# Substitutions in a minibinder against a Nevskiaceae thioredoxin-like protein

The surface this binder covers is made mostly of loops, with a short piece of helix at one edge. It presents exposed tryptophans and aliphatic side chains, bordered by arginines and an aspartate. It belongs to a Nevskiaceae protein annotated as a thiol-disulfide isomerase or thioredoxin.

Target sequence, possibly one domain of the protein: MRCCTLLLLLLLCGAAQARGLENRAAPALHATTLDGSSYSLAAHRGELVIVNFWASWCAPCQEELPAFEAYYRAHRDEGLSVLAINTDDPEQLDKVRHIAAQYSFPTALIAQLQAPGYGRIWRLPISFVIDRDGVLRFDGGAGQRKLWDLPSLEQELRPLLQATAAPTR

Starting minibinder, 77 residues: QDIFEEALDFIFFTAKNDEEKKKRLKFVFKRFLGDFSEEDLEKFHEKLKKKKTPSPELKKEFAKFMRRKIEEKRRRQ

Here is the predicted structure of the unmutated complex.
Amino acid sequence: MRCCTLLLLLLLCGAAQARGLENRAAPALHATTLDGSSYSLAAHRGELVIVNFWASWCAPCQEELPAFEAYYRAHRDEGLSVLAINTDDPEQLDKVRHIAAQYSFPTALIAQLQAPGYGRIWRLPISFVIDRDGVLRFDGGAGQRKLWDLPSLEQELRPLLQATAAPTR
Amino acid sequence: QDIFEEALDFIFFTAKNDEEKKKRLKFVFKRFLGDFSEEDLEKFHEKLKKKKTPSPELKKEFAKFMRRKIEEKRRRQ
């Protein structure tokens, strides 16, 4: 009896000692997308969410976006949401719209993003992955640089995508 | 590692030429400093030209510069 209670408390203490954004409730995120629609992270509870920061001048970003598109097309009906955040200067809007039109997921300009809890985005690409319970599981702004491709998305996000947040649960 | 040293690594890792280095440097300046002078941007861009990798000395110099500019901005507020 007491040993099981102590183990539960130690497990909770271990979780509470996590630093940074990973394995915590994802900070609030709101955006107005290029088509004028409102995007709220809270409204996507129950979905696996990928938030990806990019720029038109960022060659590694240009390699990732097609992989996010393929992943999104394959899994959008399985509760996957992708939001791309563009960081180009405002003078590049026409170029940004042209690039974004190649992809089926929404894009928002960073000037139309309210996400203060995600820190300063000073390098690219950066992505965040938020699970169906609104818990941030990957902080691309921390640790070593990550470049996603379709195989890594399929393999690494599979447990999060297969986790059920259906209403019956 | 120091965040500004990492930022300089980012500039060199992702830029294919000197013009791309300037674009990355400008991006880093905007994200950390907000407003900045074109003189400062050009001055540091000149230090990056024709190099394939940032030396440890250049990394420390960049970090010192960025911290000084951040502190100057804070004092004006």

In the starting design, the binder's first helix lies against the target's Trp122, Arg123 and Leu124, and the following loop reaches Arg145. Its second helix spans the target's Trp57, Thr87, Asp89 and the stretch from Arg120 to Leu124.

All structures here are predicted, and every effect comes from comparing computed interfaces, with nothing measured. Each mutant is made from the baseline, meaning the best design so far, and is judged against it.

## F32A

This substitution is predicted to impair binding. The binder's Phe32, on the second helix, rests against Arg120 and Trp122 of the target, and alanine leaves only a methyl group in place of the ring. Losing that packing is a plausible cause, but the mutant cannot be placed reliably on the target, so its contacts are unknown. The starting design remains the baseline.

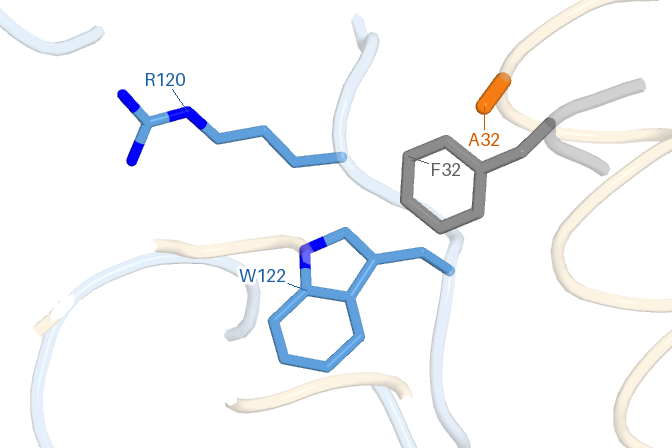
F32A with the target's Arg120 and Trp122, showing the old side chain in gray, the new one in orange and target residues in blue. Each close-up shows one of several predicted models, with close polar atoms joined by dashes; the description keeps to bonds found in a majority of the models.

## F13E

The mutant scores far above the baseline. In the loop after the binder's first helix, Phe13 leans on the target's Arg145, whereas Glu13 forms a salt bridge with it. An exposed, positively charged guanidinium group is probably better served here by a carboxylate than by a hydrophobic ring. F13E is carried forward.

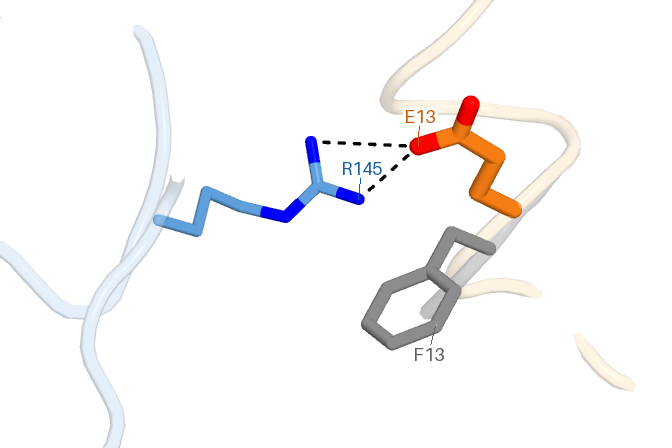
F13E beside the target's Arg145.

## K23M

With K23M, the design is predicted to bind more tightly. Lys23, on the binder's second helix, only grazes the target's Trp57, while methionine settles against it. A flexible, uncharged side chain can cover an indole without the cost of burying a charge, which may explain the gain.

Elsewhere, the binder's Phe10 now touches the target's Arg145, and the binder's Arg24 gains a hydrogen bond to the target backbone at Leu124. The baseline becomes F13E+K23M.

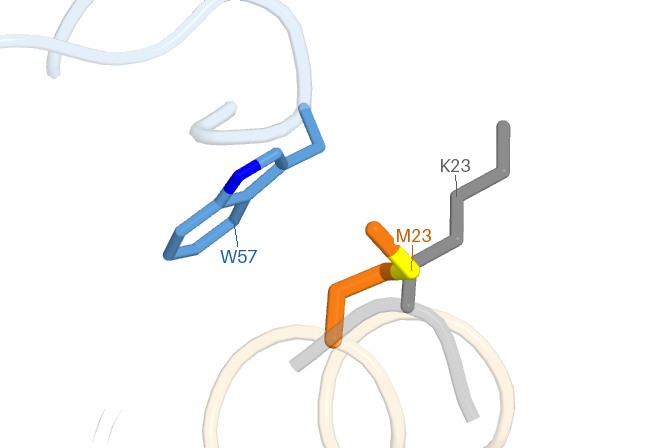
K23M next to Trp57 of the target.

## R24M

R24M is predicted to be deleterious. Arg24 on the binder's second helix both lies against the target's Trp57 and donates a hydrogen bond to the backbone of its Leu124. Methionine preserves the tryptophan contact but has no side-chain donor, suggesting that the polar end of the arginine contributes something packing cannot replace. Arg24 stays.

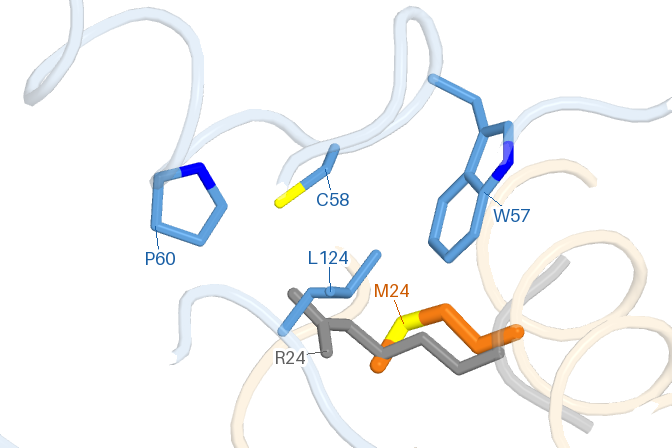
R24M among the target's Trp57, Cys58, Pro60 and Leu124.

## E20W

This mutant falls far below the baseline. Glu20, on the binder's second helix, sits at the fringe of the target segment from Trp57 to Pro60. Tryptophan makes a firmer contact with Ala59 in that segment, but the binder's Ile3, Glu6 and Ala7 all come away from the target's Trp122.

The bulky ring may shift the way the binder sits, gaining a local contact at the expense of the first helix. Other additions, including a salt bridge from the binder's Asp35 to the target's Arg120, do not compensate, and Glu20 is retained.

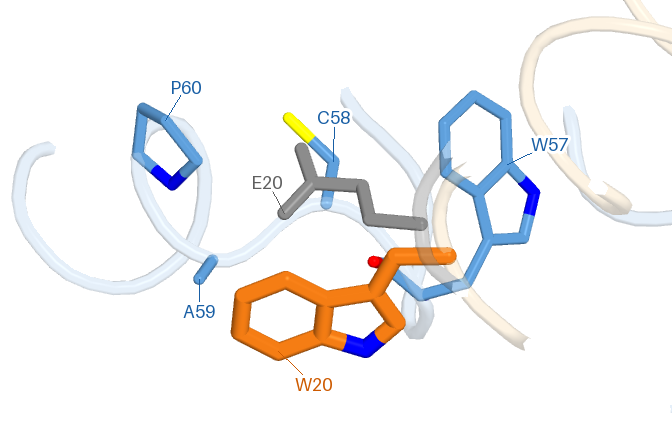
E20W alongside the target's Trp57, Cys58, Ala59 and Pro60.

## F10Y

The predicted effect of F10Y is neutral. Phe10, on the binder's first helix, contacts the target's Arg123 and Arg145. Tyrosine keeps both, reaches the target's Trp122 and hydrogen bonds to its backbone at Leu124. A salt bridge also appears between the binder's Lys16 and the target's Glu63. The contacts do not explain why these additions bring no benefit. The baseline is unchanged.

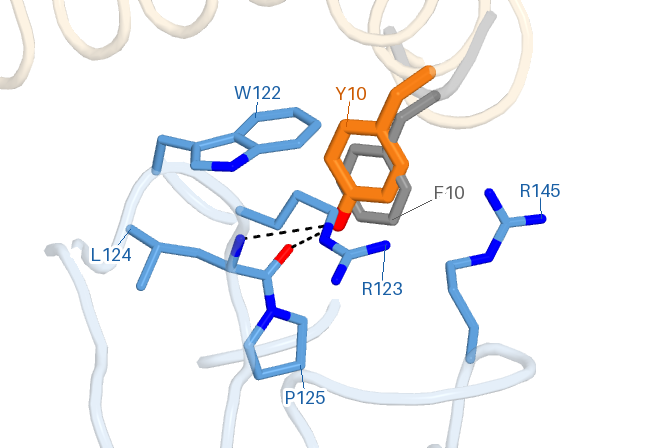
F10Y with target residues Trp122, Arg123, Leu124, Pro125 and Arg145.

## K30E

Reversing this charge is predicted to weaken binding. Lys30, on the binder's second helix, forms a salt bridge with the target's Asp89 and a hydrogen bond to the backbone of its Thr87. Glutamate gives up both and puts a negative charge near that aspartate, which also loses its salt bridge to the binder's Lys26. Repulsion in place of attraction is the likely cause, so Lys30 is kept.

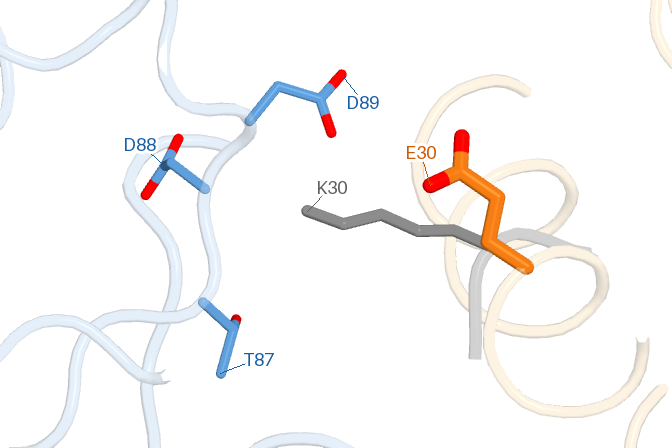
K30E near the target's Thr87, Asp88 and Asp89.

## R31E

R31E scores about level with the baseline. Arg31, on the binder's second helix, lies along the target's Arg120 and Trp122. Its backbone hydrogen bonds to that arginine, and its side chain to the target backbone at Ile121.

Glutamate retains the packing and the bond made by its own backbone. It loses the hydrogen bond to the target's Ile121, but packs against that residue and forms a salt bridge with Arg120. These changes may cancel, or the side chain's tip may matter little. The substitution is not adopted.

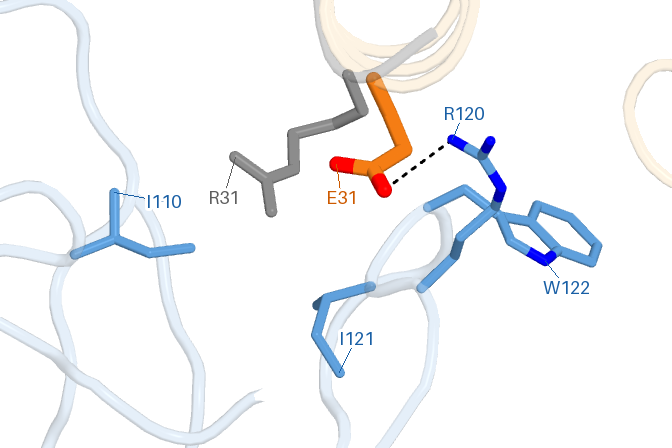
R31E with Ile110, Arg120, Ile121 and Trp122 of the target.

## F32V

Valine here is predicted to impair binding severely. Where the binder's Phe32 packs against the target's Arg120 and Trp122, the short, branched side chain hardly reaches either. The binder's Glu6 also loses its contact with the target's Trp122 and a salt bridge to Arg123, while contacts around the target's Arg145 rearrange.

As with alanine, the missing ring seems to be the main problem, and valine's low helix propensity could add to it. Phe32 remains.

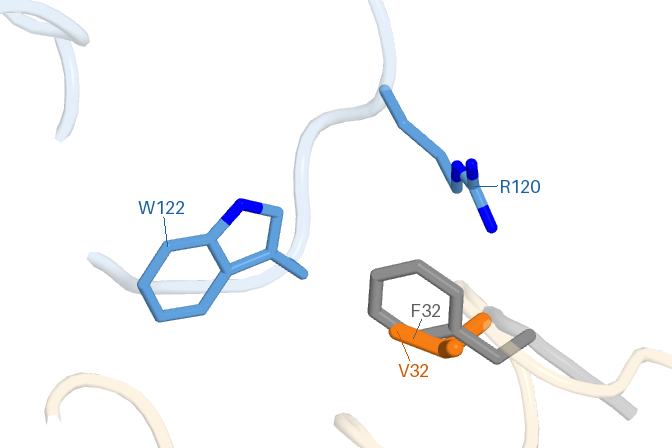
F32V facing the target's Arg120 and Trp122.

## F10W

F10W is predicted to improve binding. Tryptophan keeps the contacts that the binder's Phe10 makes with the target's Arg123 and Arg145, and adds both packing against Leu124 and a hydrogen bond to its backbone. The binder's Arg24 gives up its own bond to that backbone, while the binder's Glu20 gains one to the target backbone at Ala59.

Tyrosine also bonds to the target's Leu124 without any benefit, so the hydrogen bond alone is an unlikely explanation. The fit of the larger indole, or the adjustments around it, may make the difference. The baseline is now F10W+F13E+K23M.

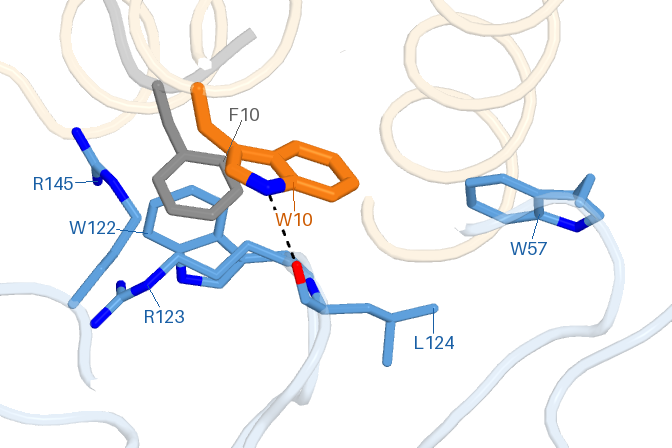
F10W amid the target's Trp57, Trp122, Arg123, Leu124 and Arg145.

## F32Q

The glutamine mutant is predicted to bind more weakly. The binder's Gln32 hydrogen bonds to the target's Arg120, but lacks the phenylalanine's packing against that residue and Trp122. Its neighbour on the binder, Arg31, also stops packing against the target's Arg120. Small, branched and polar replacements all rank below phenylalanine, which points to a preference for a broad, flat ring. The baseline keeps Phe32.

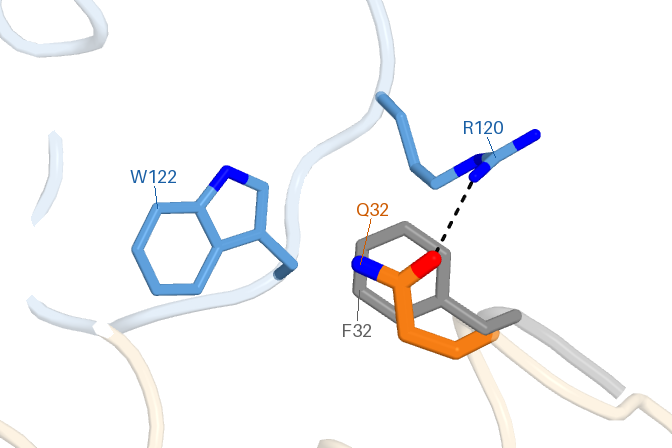
F32Q beside Arg120 and Trp122 of the target.

## F27I

This substitution is predicted to be strongly deleterious. Phe27, on the binder's second helix, occupies the middle of the site, touching the target's Trp57, Thr87, Ile121, Trp122, Arg123 and Leu124. Isoleucine is also hydrophobic, but is probably too short and differently shaped to bridge these loops. The mutant's modelled placement is too uncertain to check that idea against its contacts. Phe27 is retained.

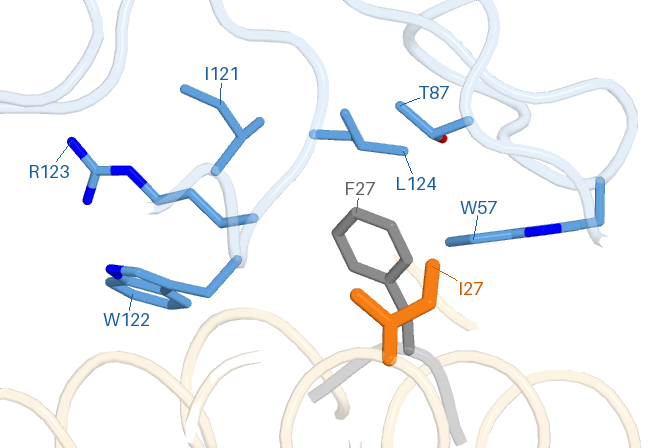
F27I with the target's Trp57, Thr87, Ile121, Trp122, Arg123 and Leu124.

## W10D

Predicted binding is essentially unchanged by W10D. Aspartate on the binder's first helix loses the tryptophan's interactions with the target's Leu124, but still touches Arg123 and forms a salt bridge with Arg145.

Other binder residues adjust. Thr14 meets the target's Arg145, and Glu20 loses its bond to the target's Ala59. The binder's Arg24 recovers its hydrogen bond to the target's Leu124, though it also comes close to the like charge of Arg145. Charge pairing appears to offer an alternative to aromatic packing at this position. With no clear gain, Trp10 stays.

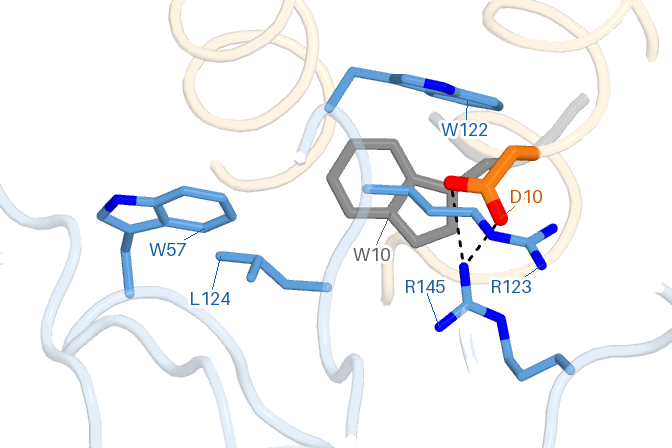
W10D and the target's Trp57, Trp122, Arg123, Leu124 and Arg145.

## R31I

R31I is predicted to be neutral. Isoleucine still rests on the target's Arg120 and Trp122, but the hydrogen bonds that the binder's Arg31 makes to the target's Arg120 and Ile121 are gone. This suggests that those bonds add little net stability, perhaps because water can satisfy the same groups. The baseline is left as it is.

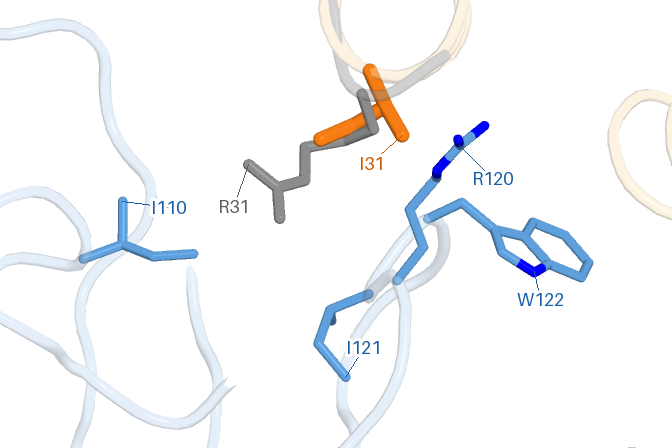
R31I near target residues Ile110, Arg120, Ile121 and Trp122.

## R31Q

The mutant scores on a par with the baseline. The binder's Gln31 keeps the hydrogen bond from its backbone to the target's Arg120 and packs along Arg120, Ile121 and Trp122, without arginine's bond to the Ile121 backbone. Positive, negative, hydrophobic and neutral polar side chains thus fare alike here, and the packing they share may be all the position needs. Arg31 is kept.

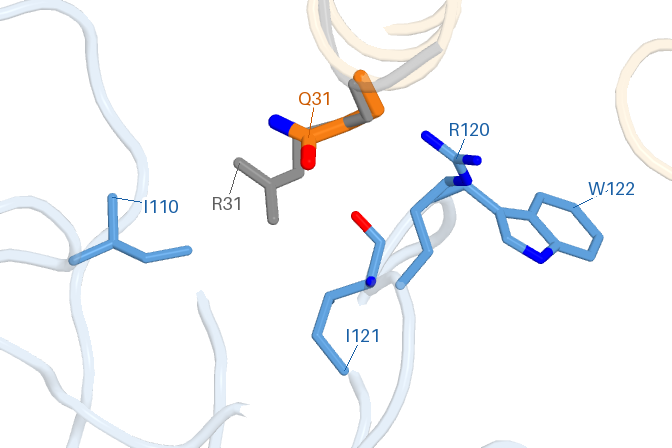
R31Q alongside the target's Ile110, Arg120, Ile121 and Trp122.

## What this target wants from a binder

The best design in the series is F10W+F13E+K23M. It scores far above the starting design, and its interface is predicted with confidence.

Final sequence: QDIFEEALDWIFETAKNDEEKKMRLKFVFKRFLGDFSEEDLEKFHEKLKKKKTPSPELKKEFAKFMRRKIEEKRRRQ

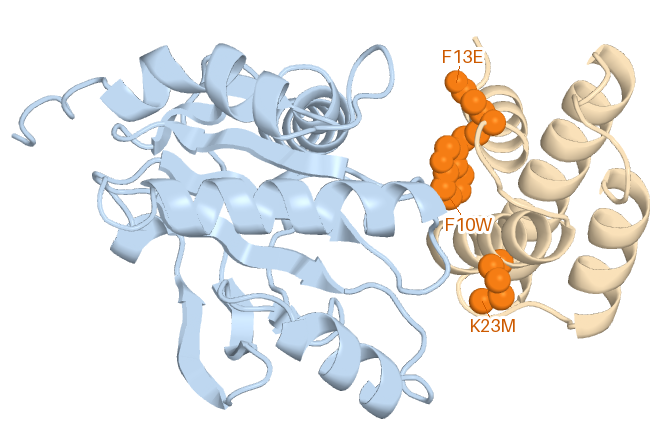
The whole final complex, with the target in pale blue, the binder in pale orange and the side chains of F10W+F13E+K23M as orange spheres.

The predictions favor a hydrophobic core on the binder's second helix: Phe27 between the target's loops, Phe32 against the target's Arg120 and Trp122, and methionine over lysine at position 23, against the target's Trp57. On the first helix, the binder's Ile3, Glu6 and Ala7 help cover the target's Trp122. Tryptophan is preferred to phenylalanine at binder position 10, although aspartate does about as well through different contacts.

Around that core, the models favor complementary polar groups. The binder's Glu13 faces the target's Arg145, and its Lys26 and Lys30 face the target's Asp89. Arginine outranks methionine at binder position 24, though that comparison is made with Phe10 present, and the hydrogen bond that may explain it is absent from the final model. Binder position 31 accepts every replacement tried.

The changes to avoid, according to these predictions, are removing the ring at binder position 27 or 32, placing a negative charge at position 30, and putting a residue as bulky as tryptophan at position 20.